An arginine on a helix of the Death on curing protein from Eubacteriales marks the site studied here, which also spans neighbouring helices and a loop. The binder was a 122-residue nanobody, and numbering ran sequentially along each chain rather than by an antibody scheme.

Target sequence: MITLTKDQIIMLHEAIYERYGGALGVLNEGMLDSALQAPFQTFGGEELYPETKDKIIRLAYGLIKNHSFRDGNKRIGALVLLTLLEINGYHVNASNEEFVDIIMGIAASEKDDEDLKKWVEKHIGS

Starting nanobody: QVQLVESGGGLVQPGGSLRLSCAASGFTIRDALMGWYRQAPGKQRELVARFYDDVLRIYADSVKGRFTISGDNAKNTVYLQMNSLKPEDTAVYYCNALVLPWEYKGDEFDYWGQGTQVTVSS

Backbone model:
């Protein structure tokens, strides 16, 4: 899996803040660390997210939901989702409206990580 | 509206160098994740390099140390400097832009250029 480091994610969030507004900074570093670690969790010696796309989905979900940053959590989650899918060989085929709708639904707690997984599987193609 | 135009491809001998350019219009490259992909005949498209301002540079392992991605915000252009070229680098090279939906009001967020041919042959 080609991935982004914690520092890269923080720097991307800072770039979003500088250009599009919002409160700067990490609100809860422990929650950021939790979002970064969740994709690699195991149970009974088995990975909970064995496939690359499932790790990406779990990371993006955690960035949106964990309130790691003071502001811009849905934007950084969306950016990380698209970036990681593309650099790992998944092409996302969706309109802007379809993409904004799933991200906003997750941020509003109207949709969960299974909904994101279904959305991604429906919209990735090669 | 959005366009990505690649240039700088051509025929070069092994060990040679080329510089690819991707001129963007319809958006500002600072607002997008820019990148280069390549596709050799009969193979799947693969990532070469990804770029976001001065924050992010990612390279495929096969090109690390030989290729450098960079940007010029004043010219709205991204470059791929390719050094120590090998026959295995022969491919069509495509510029790609991921333009975030909240910051751009277009219908799509993922844009591709038409490609430029790079041929490394003795």
């Amino acid at each position: 899996m080609i991935t982004l480091t914690k520092d890269q994610i923080i720097m991307l969030h800072e770039a979003i803040y500088e250009r599009y507004g919002g409160a700067l900074g990490v609100l809860n570093e422990g929650m950021l660390d939790s979002a970064l670690q969740a994709p690699f969790q195991t149970f009974g010696g088995e990975e909970l997210y064995p496939e690359t796309k499932d790790k990406i989905i779990r990371l993006a979900y955690g960035l949106i939901k964990n309130h790691s940053f003071r502001d811009g959590n849905k934007r950084i989650g969306a950016l990380v989702l698209l970036t990681l899918l593309e650099i790992n060989g998944y092409h996302v085929n969706a309109s802007n409206e379809e993409f904004v709708d799933i991200i906003m639904g997750i941020a509003a707690s109207e949709k969960d990580d299974e909904d994101l997984k279904k959305w991604v599987e429906k919209h990735i193609g090669s | 509206q959005v366009q990505l135009v690649e240039s700088g491809g051509g025929l070069v001998q092994p060990g040679g160098s080329l510089r690819l350019s991707c001129a963007a219009s319809g958006f500002t490259i600072r607002d997008a994740l820019m990148g280069w992909y390549r596709q050799a005949p009969g193979k799947q498209r693969e990532l070469v390099a990804r770029f976001y301002d001065d924050v992010l540079r990612i390279y495929a392992d096969s090109v690390k140390g030989r290729f450098t991605i960079s940007g010029d915000n004043a010219k709205n252009t991204v470059y791929l400097q390719m050094n120590s070229l090998k026959p295995e680098d022969t491919a069509v090279y495509y510029c790609n832009a991921l333009v975030l939906p909240w910051e751009y009001k277009g219908d799509e967020f993922d844009y591709w250029g038409q490609g430029t041919q790079v041929t490394v042959s003795s």

The nanobody's CDR1 faced the target's R19 and Y20, CDR2 lay against L12, A15 and I87, and CDR3 reached from R75 to N96 and F99. All structures and outcomes were computed from predicted interfaces, and none was measured. Each trial made one substitution in the nanobody's parent sequence, the best design up to that point.

## Trial 1: E103S

E103, in CDR3, rested on the target's Y20 and formed a salt bridge with R75. The E103S variant's predicted affinity was maintained. Serine stayed against Y20 and hydrogen-bonded to it, so the salt bridge appeared dispensable. The parent sequence was retained.

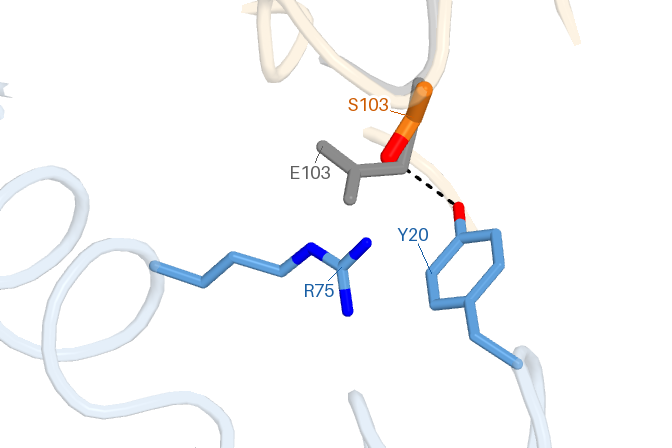
E103S beside the target's Y20 and R75, with the old side chain gray, the new one orange and target residues blue. Here and below, any dashes link polar atoms that lie close in one sampled model; only those that persist from model to model count as bonds in the text.

## Trial 2: Y52D

Y52, in CDR2, lay against the target's L12 and A15. The binder bearing Y52D was predicted to hold the target far less well than its parent and was dropped. The aspartate could not be placed reliably, but a short, charged side chain was probably a poor replacement for a ring covering nonpolar surface.

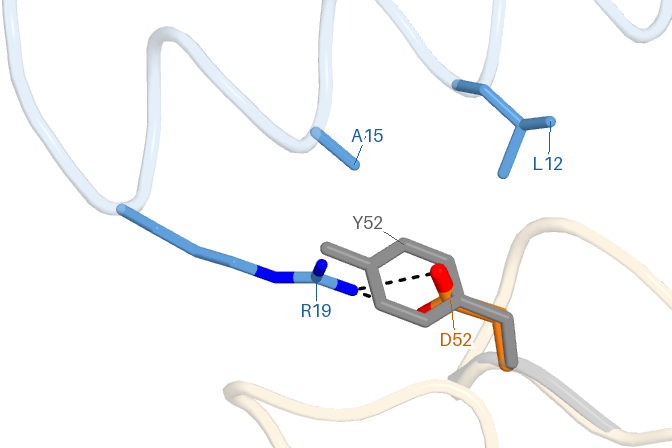
Y52D with the target's L12, A15 and R19.

## Trial 3: R50Y

R50, also in CDR2, leaned on the target's I87. In the model, the binder bearing R50Y performed like the parent sequence, which stood. Tyrosine touched both T83 and I87, suggesting that a ring could serve as well as arginine's aliphatic stem.

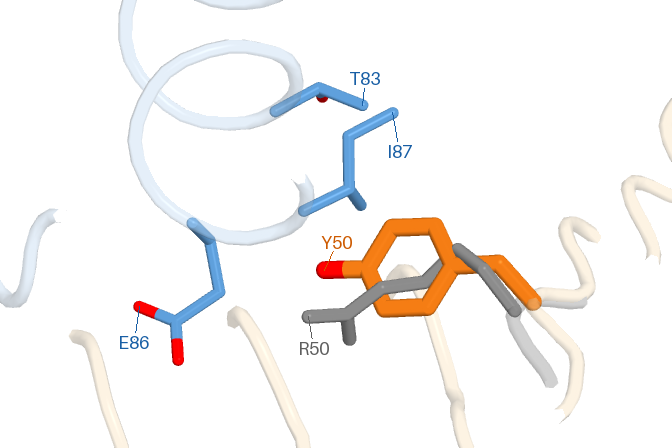
R50Y with the target's T83, E86 and I87.

## Trial 4: D110N

D110, in CDR3, touched and hydrogen-bonded to the target's H91, close to the like charge of E86. Next to its parent, the D110N variant was predicted to bind better, and it became the parent sequence. Asparagine hydrogen-bonded to E86 and the backbone of V92, while the binder's Y37 reached H91 and its Y52 bonded to R19. Relief of repulsion may have helped in this particular background, though the shifts elsewhere left the cause uncertain.

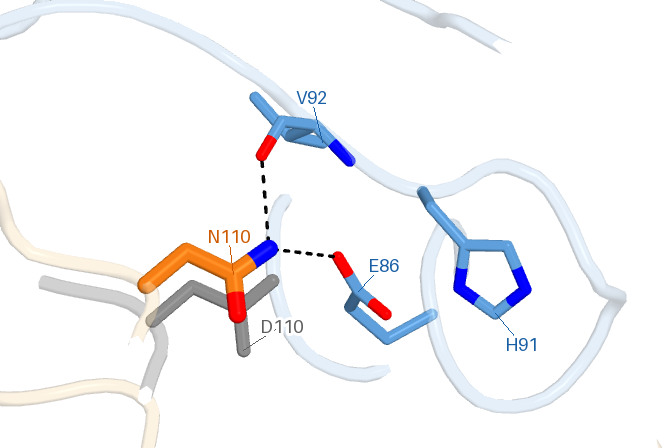
D110N with the target's E86, H91 and V92.

## Trial 5: T28D

T28, in CDR1, had no lasting contact with the target. The T28D variant's computed affinity increased, and the substitution was carried forward. Aspartate formed a salt bridge with the target's R19, which lost its hydrogen bonds to the binder's R30 and Y52. The added negative charge probably suited an arginine that already lay near the positive R30.

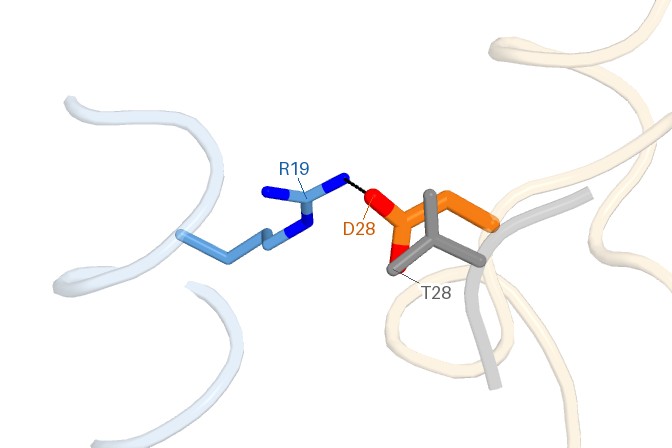
T28D with the target's R19.

## Trial 6: L100I

L100, in CDR3, sat against the target's L79. The binder bearing L100I was expected to stick about as well as its parent and was not adopted. Isoleucine kept that contact, suggesting that either branched aliphatic shape fitted.

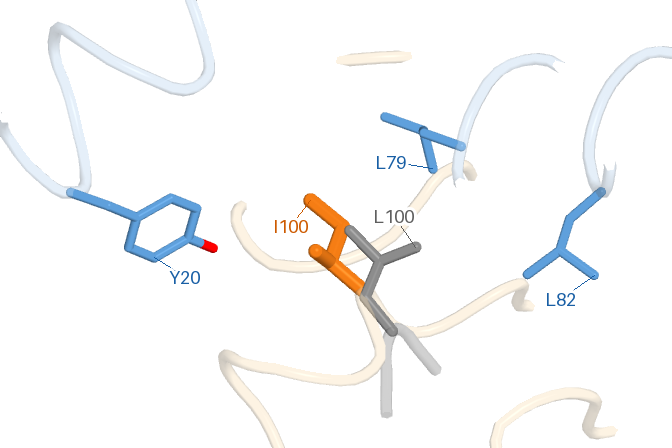
L100I with the target's Y20, L79 and L82.

## Trial 7: G106D

G106, in CDR3, hydrogen-bonded through its backbone to the target's N96. The binder bearing G106D underperformed the parent sequence in the prediction and was set aside. The bond survived, so the contacts did not explain the loss. The loop may have needed glycine's conformational freedom.

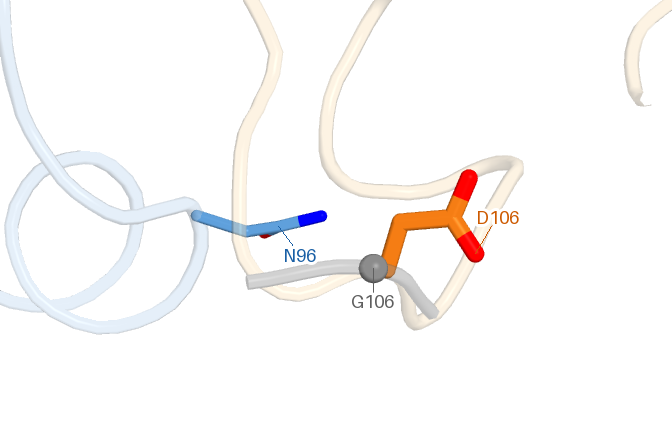
G106D with the target's N96.

## Trial 8: L98F

L98, near the base of CDR3, touched the target's L82 and E86. Beside its parent, the L98F variant was modelled as binding far worse and was discarded. Phenylalanine kept only the E86 contact, and the binder's Y37 lost H91. The rigid ring was probably too bulky for the space.

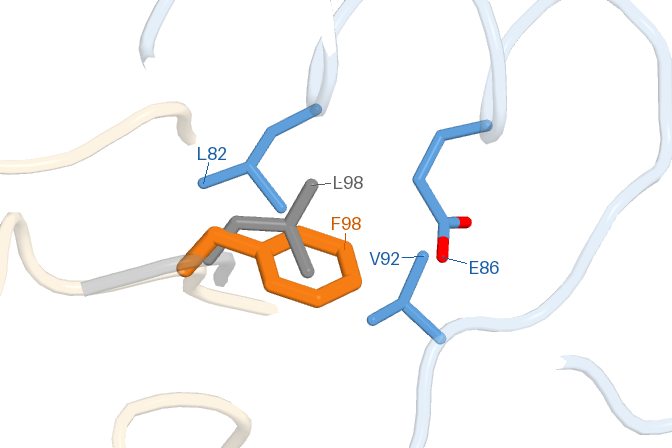
L98F with the target's L82, E86 and V92.

## Trial 9: F109M

F109, in CDR3, nestled among the target's L82, V92, A94 and F99. The F109M variant's predicted affinity increased, making it the new parent sequence. Methionine kept all but V92 and added a hydrogen bond between its backbone and that of A94. Elsewhere, the binder's W102 reached Y20 and its E103 lost the salt bridge to R75. A flexible side chain may have filled the hydrophobic patch while letting the two backbones pair.

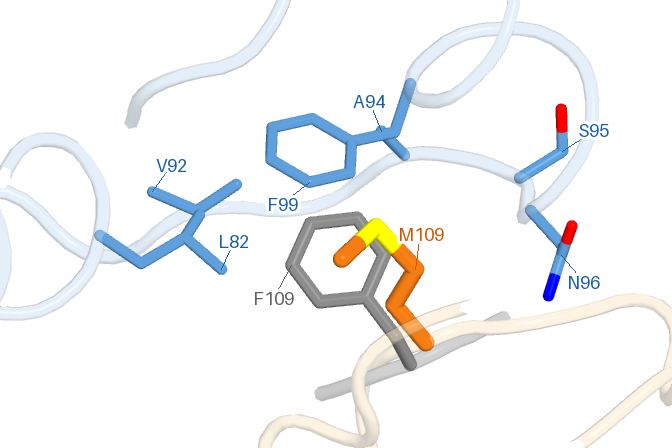
F109M with the target's L82, V92, A94, S95, N96 and F99.

## Trial 10: E103A

E103 now touched only the target's Y20. The binder bearing E103A was predicted to hold on about as well as its parent, which was kept. Alanine still reached Y20, implying, as serine had, that the carboxylate contributed little.

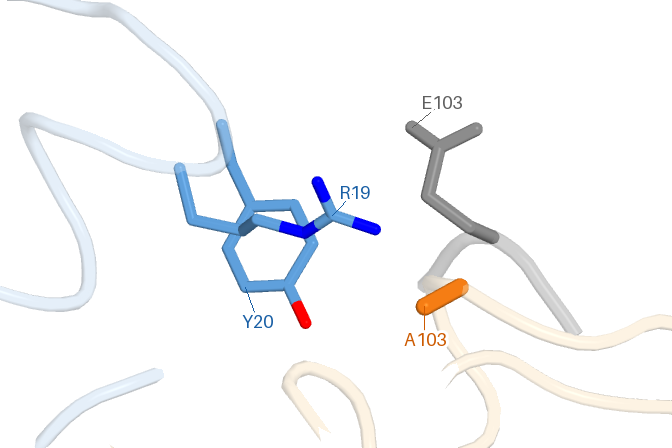
E103A with the target's R19 and Y20.

## Trial 11: M109P

M109 lay against the target's L82, A94 and F99, with a backbone bond to A94. The binder bearing M109P fell far short of its parent in the model and was rejected. Proline touched only A94 and S95. Lacking an amide hydrogen and the reach of methionine or phenylalanine, it probably could neither pair with the backbone nor fill the patch.

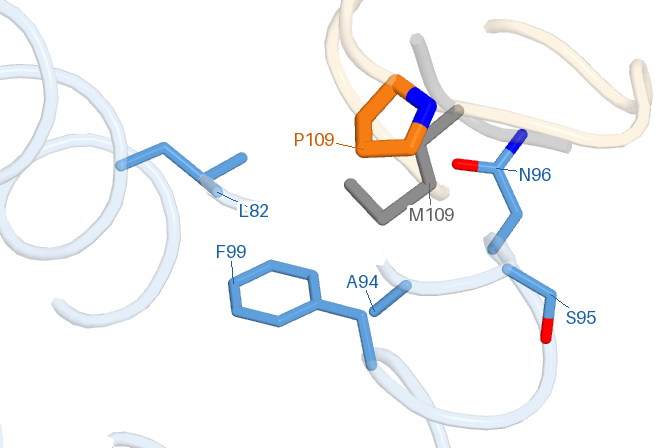
M109P with the target's L82, A94, S95, N96 and F99.

## Trial 12: L56Y

L56, in CDR2, rested on the target's L12. Compared with its parent, the L56Y variant was predicted to bind worse, so leucine stayed. Tyrosine kept L12 and added contact and a hydrogen bond with T83, but the binder's L47 lost I87. The larger ring may have disturbed neighbouring packing.

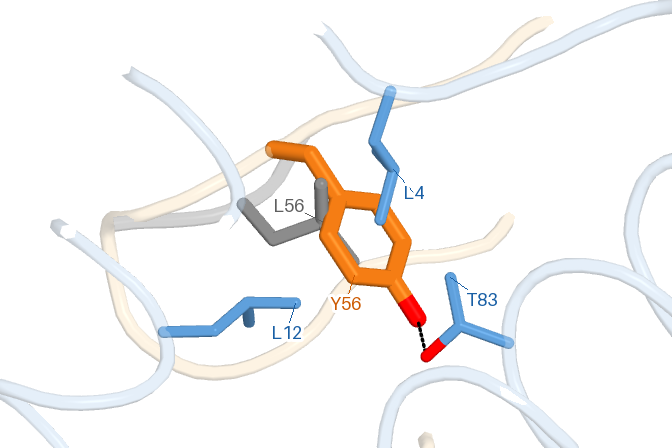
L56Y with the target's L4, L12 and T83.

## Trial 13: D31Y

D31, in CDR1, formed a salt bridge with the target's R19 and both touched and hydrogen-bonded to Y20. The D31Y variant's computed affinity decreased sharply, and it was dropped. Tyrosine lay against both residues without either polar bond, and the binder's D28 also lost its bridge to R19. A new bridge from the binder's D53 apparently could not compensate.

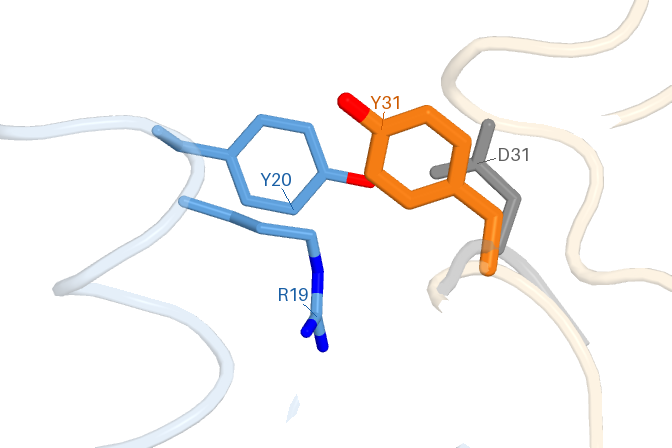
D31Y with the target's R19 and Y20.

## Trial 14: N110D

N110 hydrogen-bonded to the target's H91 and the backbone of V92. The binder bearing the reversion N110D was expected to stick about as well as its parent, and asparagine was retained. Aspartate bonded to H91 and touched N93, and no longer lay close to E86. Asparagine's earlier advantage therefore seemed to depend on the surrounding sequence.

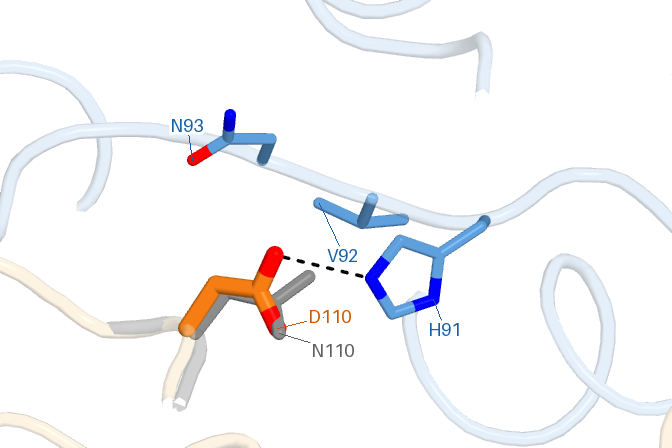
N110D with the target's H91, V92 and N93.

## Trial 15: W102Y

W102, in CDR3, lay against the target's Y20 and R75. In the prediction, the binder bearing W102Y underperformed its parent and was not kept. Tyrosine held both contacts and added a hydrogen bond to the backbone of R75. Tryptophan's broader ring may have buried more surface, outweighing that bond.

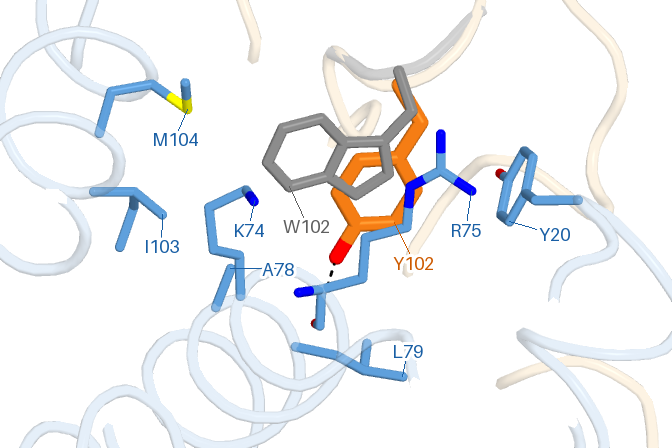
W102Y with the target's Y20, K74, R75, A78, L79, I103 and M104.

## Trial 16: K105F

K105, in CDR3, only grazed the target's N96. Next to the unchanged parent, which stood, the K105F variant was modelled as binding about equally well. Phenylalanine likewise just brushed N96, probably because this position lay at the margin of the interface.

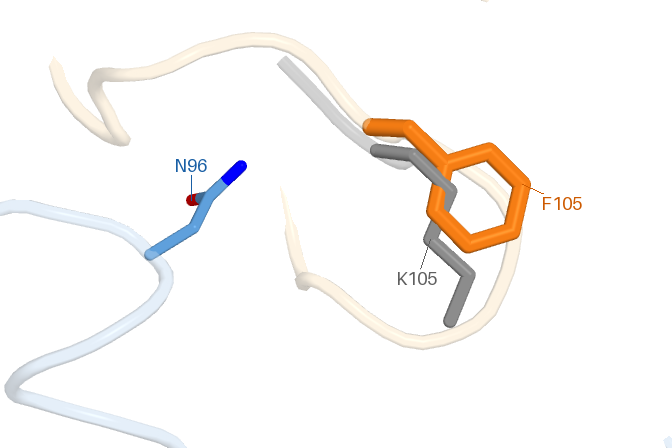
K105F with the target's N96.

## Trial 17: K105E

K105E reversed the charge of the same lysine, which skimmed the target's N96. The variant's predicted affinity was maintained, and the parent sequence again stood. Glutamate made no persistent contact, consistent with a position indifferent to charge and bulk.

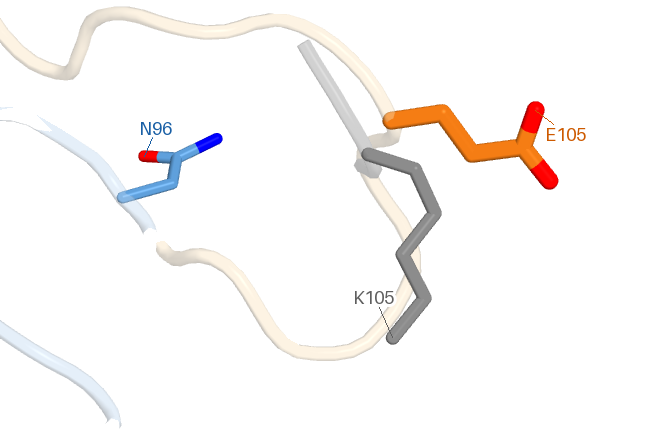
K105E with the target's N96.

## What the predictions favored

The best design carried T28D, F109M and D110N. It was predicted to bind far better than the starting nanobody, with a confidently modelled interface.

Final nanobody: QVQLVESGGGLVQPGGSLRLSCAASGFDIRDALMGWYRQAPGKQRELVARFYDDVLRIYADSVKGRFTISGDNAKNTVYLQMNSLKPEDTAVYYCNALVLPWEYKGDEMNYWGQGTQVTVSS

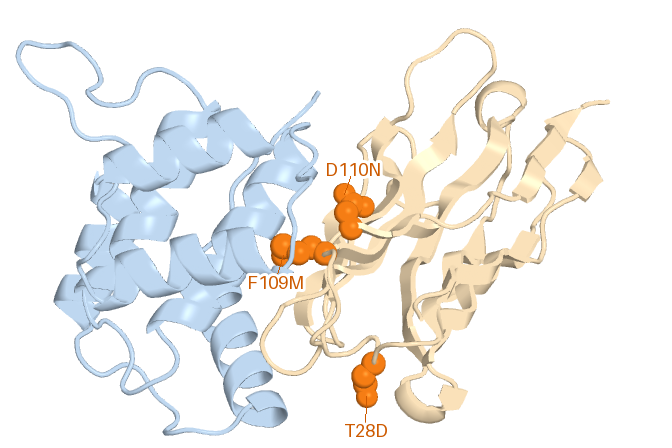
The final complex, with the target pale blue, the binder pale orange and side chains differing from the start as orange spheres.

The predictions favored acidic side chains at binder positions 28 and 31, facing the target's R19, with D31 also bonding to Y20. Elsewhere they mostly favored well-fitted hydrophobic residues: the binder's Y52 over L12, A15 and L79, L56 on L12, L98 beside E86 and V92, and W102 against Y20 and R75. At binder position 109, they preferred methionine, which touched the target's L82 and F99 while pairing with the backbone of A94. Glycine was preferred to aspartate at binder position 106, and position 110 accepted asparagine or aspartate beside the target's H91, with asparagine ahead only in the starting background.

Binder positions 50, 100, 103 and 105 tolerated the substitutions tried. The predictions argued most strongly against aspartate at 52, aromatic rings at 31 or 98, and proline at 109, and also against tyrosine at 56 or 102, even though each of those two tyrosines gained a hydrogen bond.